Q: How does a binder grip a site where hydrophobic and aromatic side chains lie among charges of both signs? The target is a short chain dehydrogenase from Bacillales, and the binder is a nanobody.

Target sequence: MDKTVVITGSNSGIGKAAAFRFAEEGYRVVMACRNLEKSKTVQQEIIKATNHPQIDLLALDISSFESIHRFHSYVNEAYPKIDILTIMQPF

Starting nanobody: QVQLVESGGGLVQSGDSLRLSCTASGRTFGLFKLGWYRQAPGKRRELVADIDPDGDTDYADSVKGRFTISRDNTKDTVYLQMNSLKPEDTAVYYCNAKNEFQQADYWGKGTQVTVSS

In silico complex, binder last:
């Protein structure tokens, strides 16, 4: 599978569930989260549960428009084929 | 993991030129902001020059017009061309590579530049 999904807010809730589902379907999953330390635990949980190692972790602060713009530019360069970009906010 | 290896330092006379090189082992620099910093004895480490992934550069006022930073992403290398060197440029020069989204901040061990009058 050469498809890539970027999921914000993917270390908990609906975003975490989405990350699991895309990993099960063989996507490269890019978890874009504010707190990378907390997100590493979730990343490893998904890898172990799905036996799918293509789970990447990137820092993103979605409360800042400047950070979102820089992030968008970065991922377009880092991941030439982004098939799905999902923005998820926890409560 | 990224290792940064600097080279090109040495002892030179005032007015001479040096070219510093910094190469990454095991990684590509293409998405990193690359920089040169320096630290003279008893002083804080200061930015000399940096260059972002798009090639945009920034320089300390004290080196503008004399130093040029450049990058070659095919060789994973960043350069600092230092012209018209002055005794005030004497310092250990450090290579730096930053990536905001991976929260990566790598430093080389430094190379000594000594400029005698």
């Amino acid at each position: 599978m050469d498809k890539t999904v970027v999921i914000t807010g993917s270390n908990s809730g609906i975003g975490k569930a989405a990350a699991f589902r895309f990993a099960e379907e063989g996507y490269r999953v890019v978890m874009a989260c504010r707190n990378l330390e907390k997100s590493k635990t979730v990343q490893q949980e998904i890898i172990k549960a799905t036996n799918h190692p293509q789970i990447d972790l990137l820092a993103l602060d979605i409360s800042s428009f400047e950070s979102i713009h820089r992030f968008h530019s970065y991922v377009n360069e880092a991941y030439p084929k982004i098939d799905i970009l999902t923005i998820m906010q926890p409560f | 993991q990224v290792q940064l290896v600097e080279s090109g330092g040495g002892l030179v006379q005032s007015g001479d030129s040096l070219r510093l090189s910094c190469t990454a082992s095991g990684r590509t620099f293409g998405l990193f902001k690359l920089g040169w910093y320096r630290q003279a004895p008893g002083k804080r480490r200061e930015l000399v020059a940096d260059i972002d992934p798009d090639g945009d550069t920034d320089y300390a006022d004290s080196v503008k017009g004399r130093f040029t930073i450049s990058r070659d992403n095919t060789k994973d290398t960043v350069y600092l061309q230092m012209n018209s060197l002055k005794p005030e440029d004497t310092a250990v020069y450090y290579c730096n590579a930053k990536n905001e989204f991976q929260q990566a901040d790598y430093w080389g061990k430094g190379t000594q530049v000594t400029v005698s009058s």

A: It has to cover the nonpolar surface while leaving nearby charges either paired or exposed to water. All structures and binding changes here come from computation, not from laboratory measurement. Numbering runs sequentially along each chain and follows no antibody scheme.

Q: What does the starting nanobody touch?

A: In CDR3, Phe101 rests against target Leu58, Arg70, Phe71 and Tyr74, and its backbone hydrogen-bonds to that of target Ala59. Binder Glu100 forms a salt bridge with target Arg70, binder Asn99 and Gln102 hydrogen-bond to target Tyr74, and binder Gln103 lies on target Leu36 and Ala59. In CDR1, Leu31 meets target Tyr74, Glu77 and Ala78. This design is the current lead until a variant improves on it, and each variant is made from the current lead.

Q: What does L31W+F101R do?

A: Predicted binding is reduced. The variant has no reliable placement, so its contacts are unknown, though a charged arginine plausibly suits the largely nonpolar surroundings of binder Phe101 poorly.

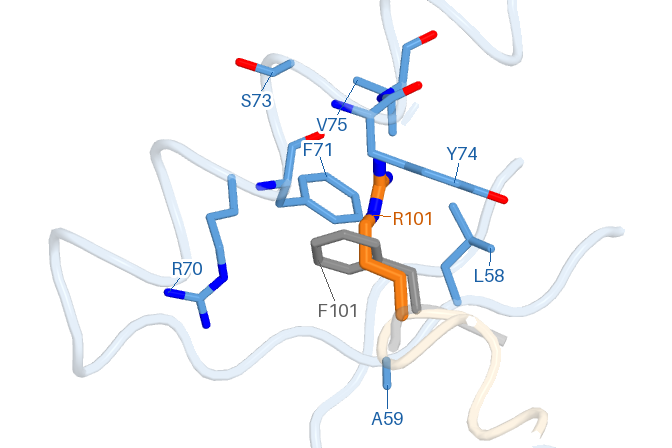
F101R is overlaid on the earlier pose, with the old side chain gray, the new one orange, and target residues including Leu58, Phe71 and Tyr74 blue. Throughout, dashed lines are the polar contacts of just the one model drawn; the description keeps to bonds found in a majority of the models.

Q: And F101I+Q102L?

A: This is a poorer predicted binder, with no dependable pose. Both new side chains are hydrophobic, but the binder gives up the ring at 101 and the amide at 102 that meet target Tyr74.

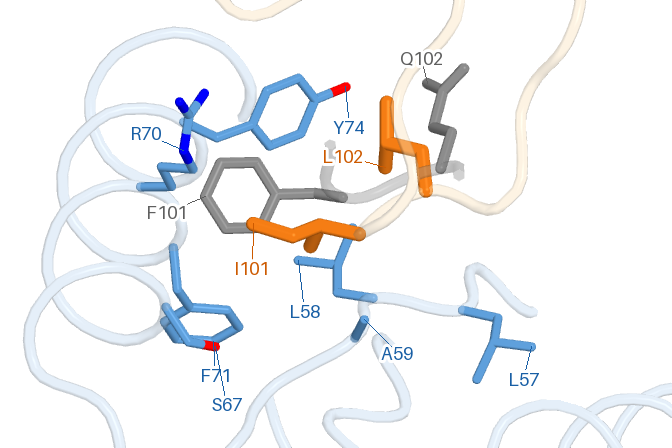
F101I+Q102L is shown beside target Leu58, Phe71 and Tyr74.

Q: What about L31A+F101W?

A: It is expected to be a weaker binder, and its position is uncertain. Alanine offers the target helix less surface than leucine, while tryptophan may be too bulky for the phenylalanine's place.

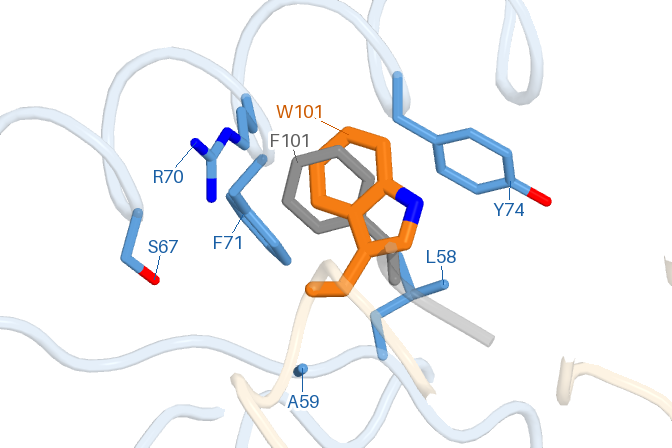
F101W is shown among target Leu58, Arg70, Phe71 and Tyr74.

Q: How does E100S+F101Y fare?

A: Predicted binding is reduced, and no trustworthy pose emerges. Serine cannot keep the salt bridge to target Arg70, and tyrosine adds a hydroxyl that may be costly to bury.

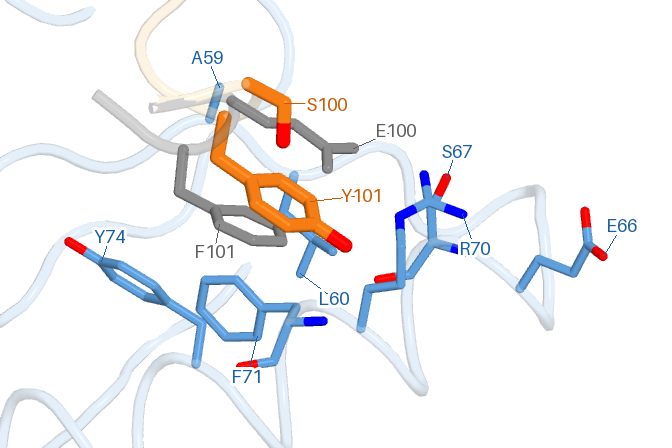
E100S+F101Y is overlaid on the earlier pose near target Arg70, Phe71 and Tyr74.

Q: And L31M+E100D+F101I?

A: It is a poorer predicted binder. Aspartate keeps the charge facing target Arg70 with less reach, and isoleucine lacks a ring, but without a reliable pose the cause stays open.

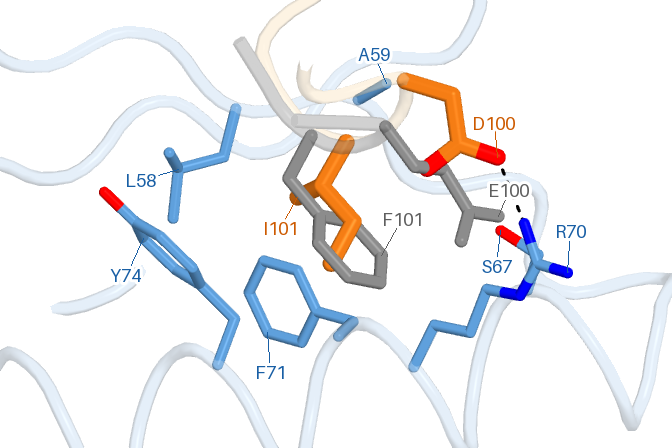
E100D+F101I appears with target Leu58, Ser67, Arg70 and Tyr74.

Q: What comes of L31Y+Q102T+A104K?

A: Predicted binding is improved, and this becomes the current lead. Binder Tyr31 lies along target Arg70, Ser73 and Tyr74, a shift from the leucine's footprint. In CDR3, Thr102 only grazes the target, Lys104 makes no lasting contact, and Asn99 loses its hold on target Tyr74.

Meanwhile CDR2 engages target Arg70, with Pro53 packing against it and Asp54 forming a salt bridge, and binder Glu100 gains a hydrogen bond to target Ser67. The tyrosine may encourage this arrangement, but its effect is not isolated.

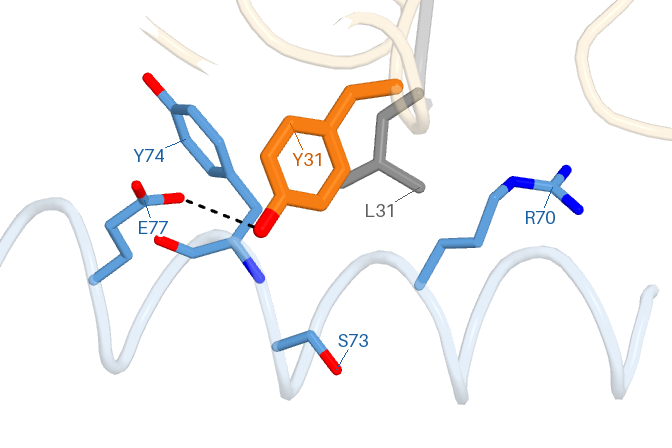
L31Y is shown by target Arg70, Ser73, Tyr74 and Glu77, with the old binder overlaid on the new pose.

Q: What does R27N+P53V do?

A: It is expected to be a much weaker binder and cannot be placed with confidence. In the current lead, Arg27 of CDR1 just brushes target Glu77, while binder Pro53 rests on target Arg70. Losing the proline's rigidity might unsettle CDR2.

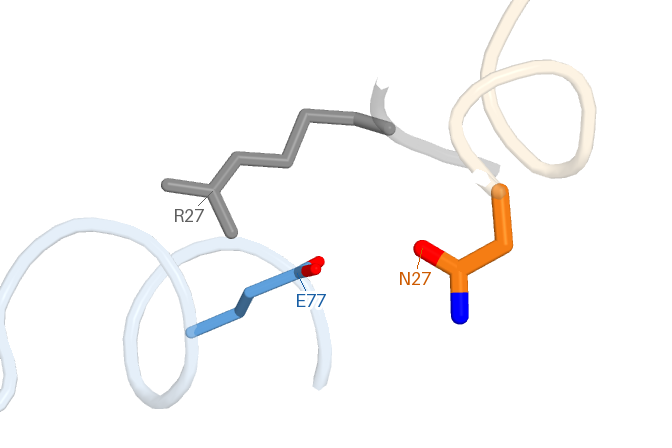
R27N is overlaid on the earlier pose beside target Glu77.

Q: And Y31W+E100N?

A: Predicted binding is greatly reduced, with no dependable pose. Both original residues touch target Arg70, so a larger ring and a neutral amide may together spoil the fit around that charge.

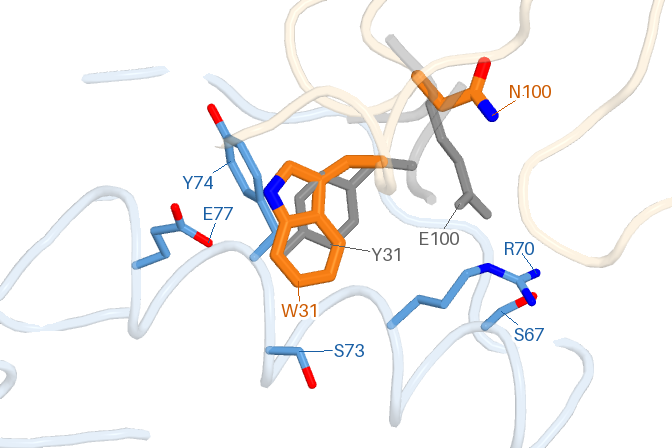
Y31W+E100N is shown with target Ser67, Arg70, Ser73 and Tyr74.

Q: How about E100V+F101T?

A: This is a poorer predicted binder, and it docks differently. Binder Val100 loses the polar links to target Ser67 and Arg70. Binder Thr101 leaves the phenylalanine's site, hydrogen-bonding to target Tyr74 and touching Ala78 and Tyr79. The original pair therefore seems to hold CDR3 in place.

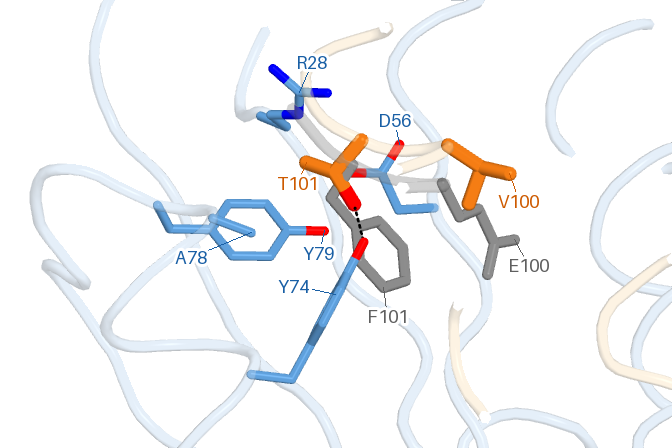
E100V+F101T appears near target Tyr74, Ala78 and Tyr79, with the old binder overlaid on the new pose.

Q: What happens with Y31F+F101Y+T102D?

A: Predicted binding is reduced. Binder Phe31 slides from target Arg70 toward Glu77, and binder Tyr101 keeps the backbone bond but loses target Leu58 and Arg70. Binder Asp102 makes only glancing contact. Although binder Thr28 now meets the target helix, CDR2 releases target Arg70, which may outweigh that gain.

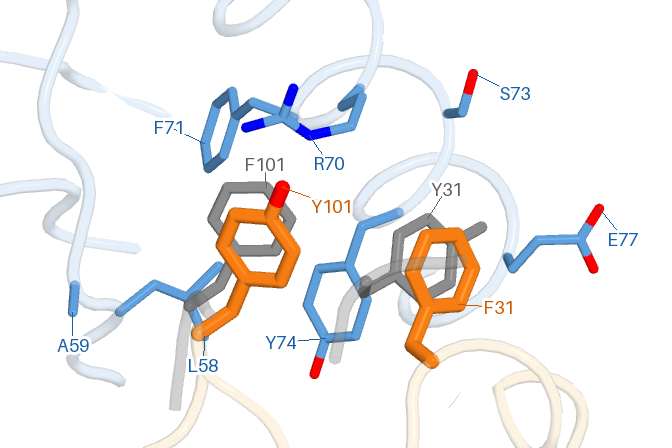
Y31F+F101Y is shown with target Leu58, Arg70, Tyr74 and Glu77.

Q: And G30R+D56R?

A: It is expected to be a stronger binder and becomes the current lead. Where Gly30 in CDR1 hardly reaches the target, Arg30 forms a salt bridge with target Glu77, which binder Tyr31 now also touches. In CDR2, Arg56 brushes target Glu66, whereas the aspartate has no stable contact. Both changes put positive charge near target acids, a likely source of the gain.

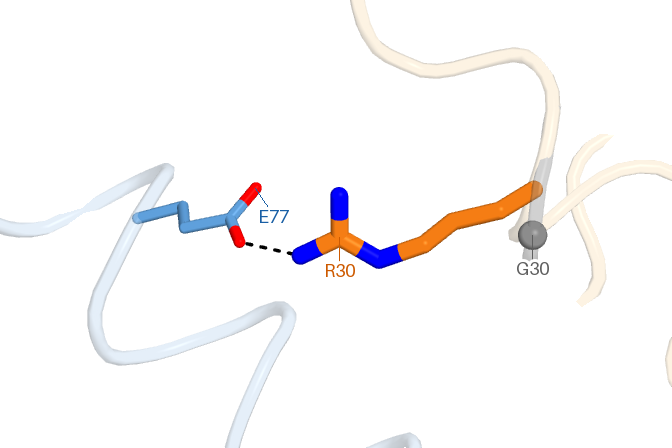
G30R is shown beside target Glu77.

Q: What about T28F+K33D?

A: This is a better predicted binder, so it takes over as the current lead. Neither original CDR1 residue has a lasting contact, but Phe28 covers target Tyr74, Glu77 and Ala78, the patch that binder Leu31 occupies in the starting design. Binder Arg27 gains a hydrogen bond to the backbone of target Glu77. The added packing probably helps, though binder Asp33 could contribute without touching the target.

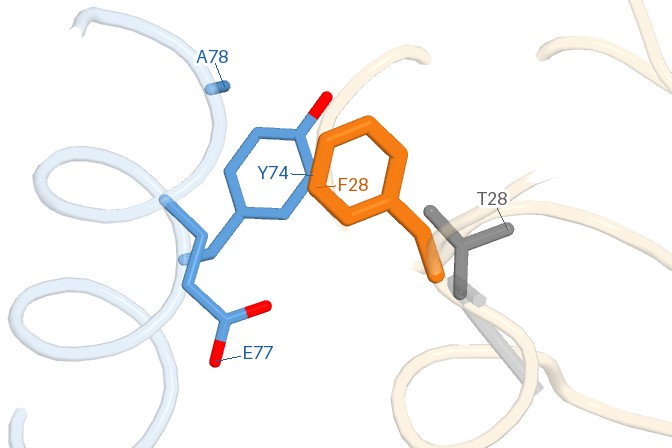
T28F appears with target Tyr74, Glu77 and Ala78.

Q: How does F28W+Y31K+F101P fare?

A: Predicted binding is sharply reduced. Binder Trp28 covers the same patch and Lys31 pairs with target Glu77, but binder Pro101 loses target Leu58 and Phe71. Target Arg70 trades its salt bridges with binder Asp54 and Glu100 for one with Asp33, and binder Asp52 nears the like charge of target Glu66. Lost packing and poorer charge pairing may both matter.

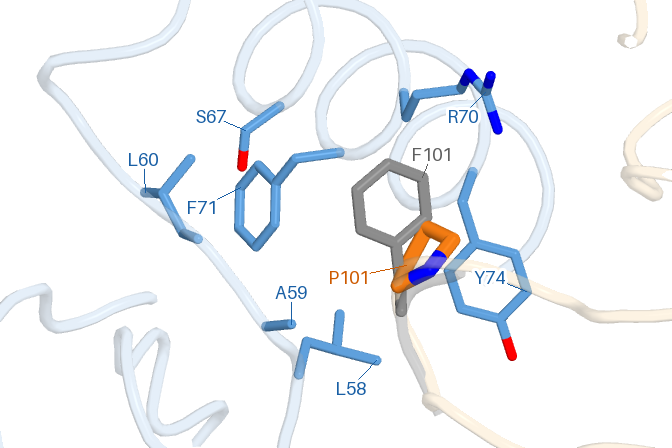
F101P is shown among target Leu58, Ala59, Arg70, Phe71 and Tyr74.

Q: And Y31F+F101M+T102R?

A: It is a much poorer predicted binder, although Met101 keeps the phenylalanine's partners and Arg102 hydrogen-bonds to target Tyr74 and Tyr79. Binder Phe31 lacks the hydrogen bonds that Tyr31 makes in the current lead to target Glu77 and the Tyr74 backbone. Binder Glu100 also lets go of target Ser67 and Arg70, so lost polar contacts may explain the drop.

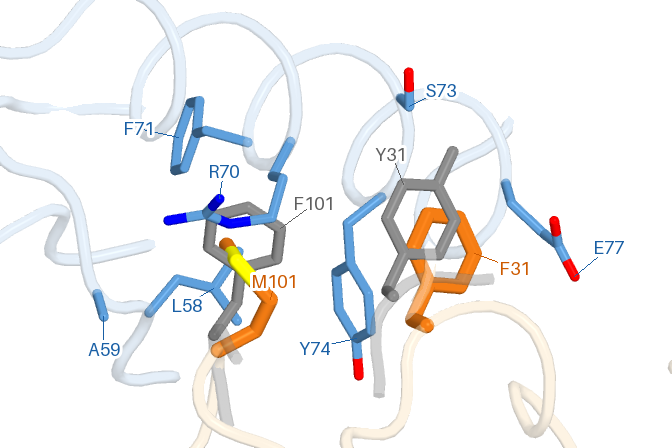
Y31F+F101M appears with target Leu58, Arg70, Tyr74 and Glu77.

Q: What does N99K+E100R do?

A: It is expected to be a far weaker binder, with no reliable placement. Binder Asn99 only skims target Tyr74, but Glu100 pairs with target Arg70, so reversing its charge probably turns attraction into repulsion.

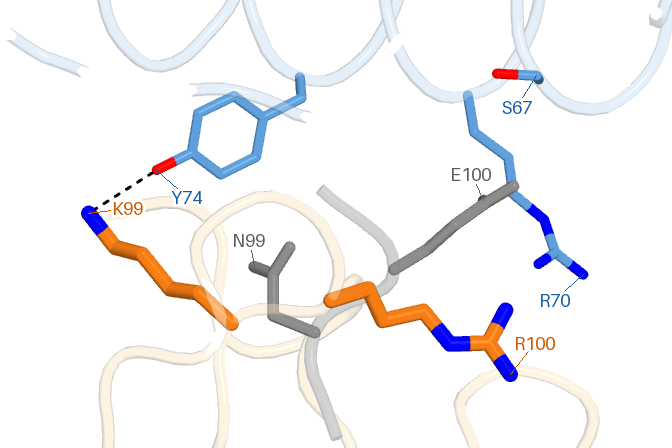
N99K+E100R is shown near target Ser67, Arg70 and Tyr74.

Q: How about R56M+T102R?

A: Predicted binding is reduced. In the current lead, binder Arg56 forms a salt bridge with target Glu66, which methionine cannot replace. Binder Tyr31 also slips off target Arg70. Binder Arg102 gains contacts with target Leu58 and Tyr74, apparently too little to compensate.

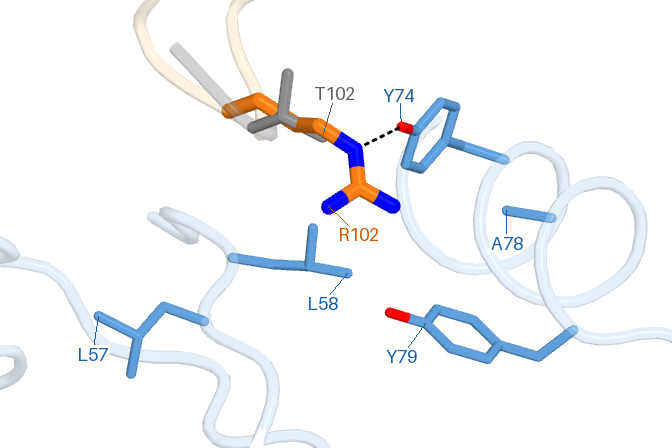
T102R appears beside target Leu57, Leu58 and Tyr74.

Q: And D54E+F101Y+Q103N?

A: This is a much poorer predicted binder. Binder Glu54 loses the salt bridge to target Arg70, binder Tyr101 loses target Leu58 and Arg70, and the shorter binder Asn103 no longer reaches target Ala59. Each change is conservative, which suggests that length and shape matter as well as chemical class.

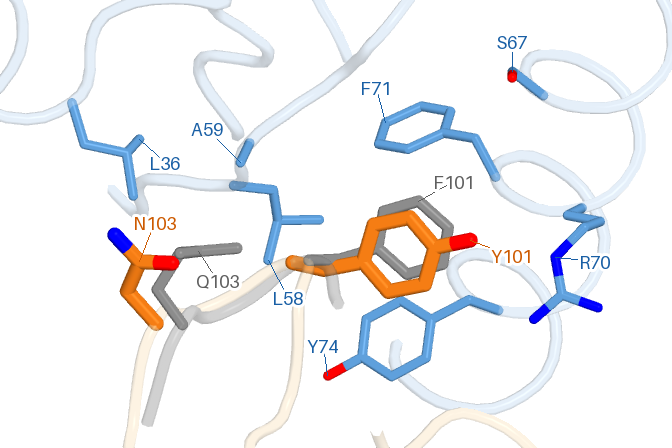
F101Y+Q103N is shown with target Leu36, Leu58, Ala59 and Arg70.

Q: What comes of Y31P+D54N?

A: Predicted binding is greatly reduced. Binder Pro31 keeps only a faint touch on target Tyr74, and binder Phe28 loses target Glu77 and Ala78, perhaps because proline distorts CDR1. Binder Asn54 hydrogen-bonds to target Glu66 and Arg70 in place of the salt bridge. A new charge pair between binder Arg27 and target Glu77 does not seem to offset this.

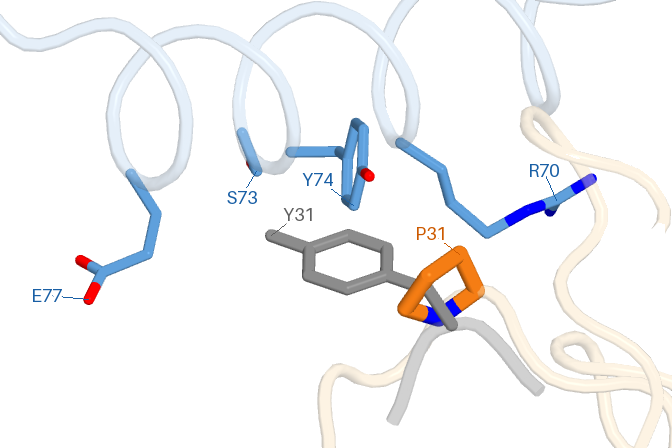
Y31P appears with target Arg70, Ser73, Tyr74 and Glu77.

Q: What about Y31H+D54Y+N99Y?

A: It is expected to be a much weaker binder. Binder His31 retains some of the tyrosine's contacts, while Tyr99 finds no stable partner. Binder Tyr54 lies on target Glu66, His69 and Arg70 but cannot form a salt bridge. Binder Asp33 pairs with target Arg70 instead, and binder Asp52 approaches target Glu66, which may add repulsion.

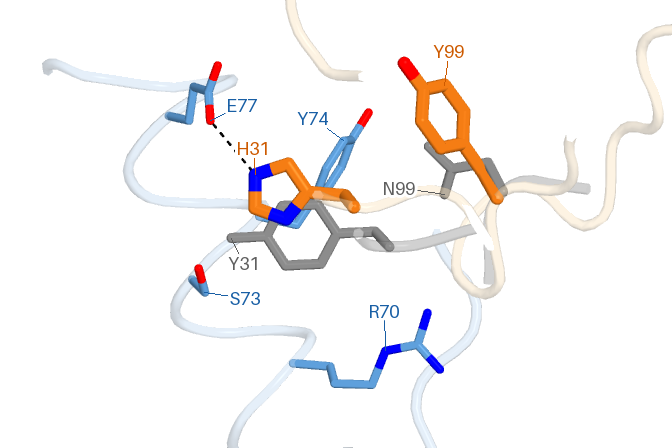
Y31H+N99Y is shown near target Arg70, Ser73, Tyr74 and Glu77.

Q: Which design comes out best overall?

A: The one carrying T28F+G30R+L31Y+K33D+D56R+Q102T+A104K. It is a far better predicted binder than the starting nanobody, though its interface is modelled with only moderate confidence.

Its sequence: QVQLVESGGGLVQSGDSLRLSCTASGRFFRYFDLGWYRQAPGKRRELVADIDPDGRTDYADSVKGRFTISRDNTKDTVYLQMNSLKPEDTAVYYCNAKNEFTQKDYWGKGTQVTVSS

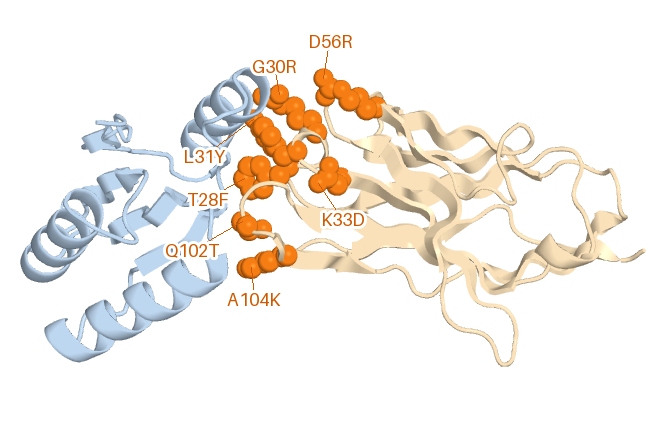
The whole final complex is shown with the target pale blue, the binder pale orange, and side chains that differ from the start as orange spheres.

Q: So what does this target want from a binder?

A: The predictions favor aromatic packing bordered by matched charges, although every variant combines changes, so individual roles are inferred. At binder position 101 they favor phenylalanine, set against target Leu58, Arg70, Phe71 and Tyr74 with its backbone bonded to Ala59. Nearby, binder Gln103 covers target Leu36 and Ala59. In CDR1 they favor Phe28 and a hydrogen-bonding Tyr31 along the helix bearing target Tyr74.

Around these, they favor acids at binder 54 and 100 for target Arg70, and arginines at binder 30 and 56 for target Glu77 and Glu66, respectively. They disfavor replacing binder Phe101 or Tyr31, even with other aromatics, as well as resizing, neutralizing or reversing those acids, or bringing an acid close to target Glu66.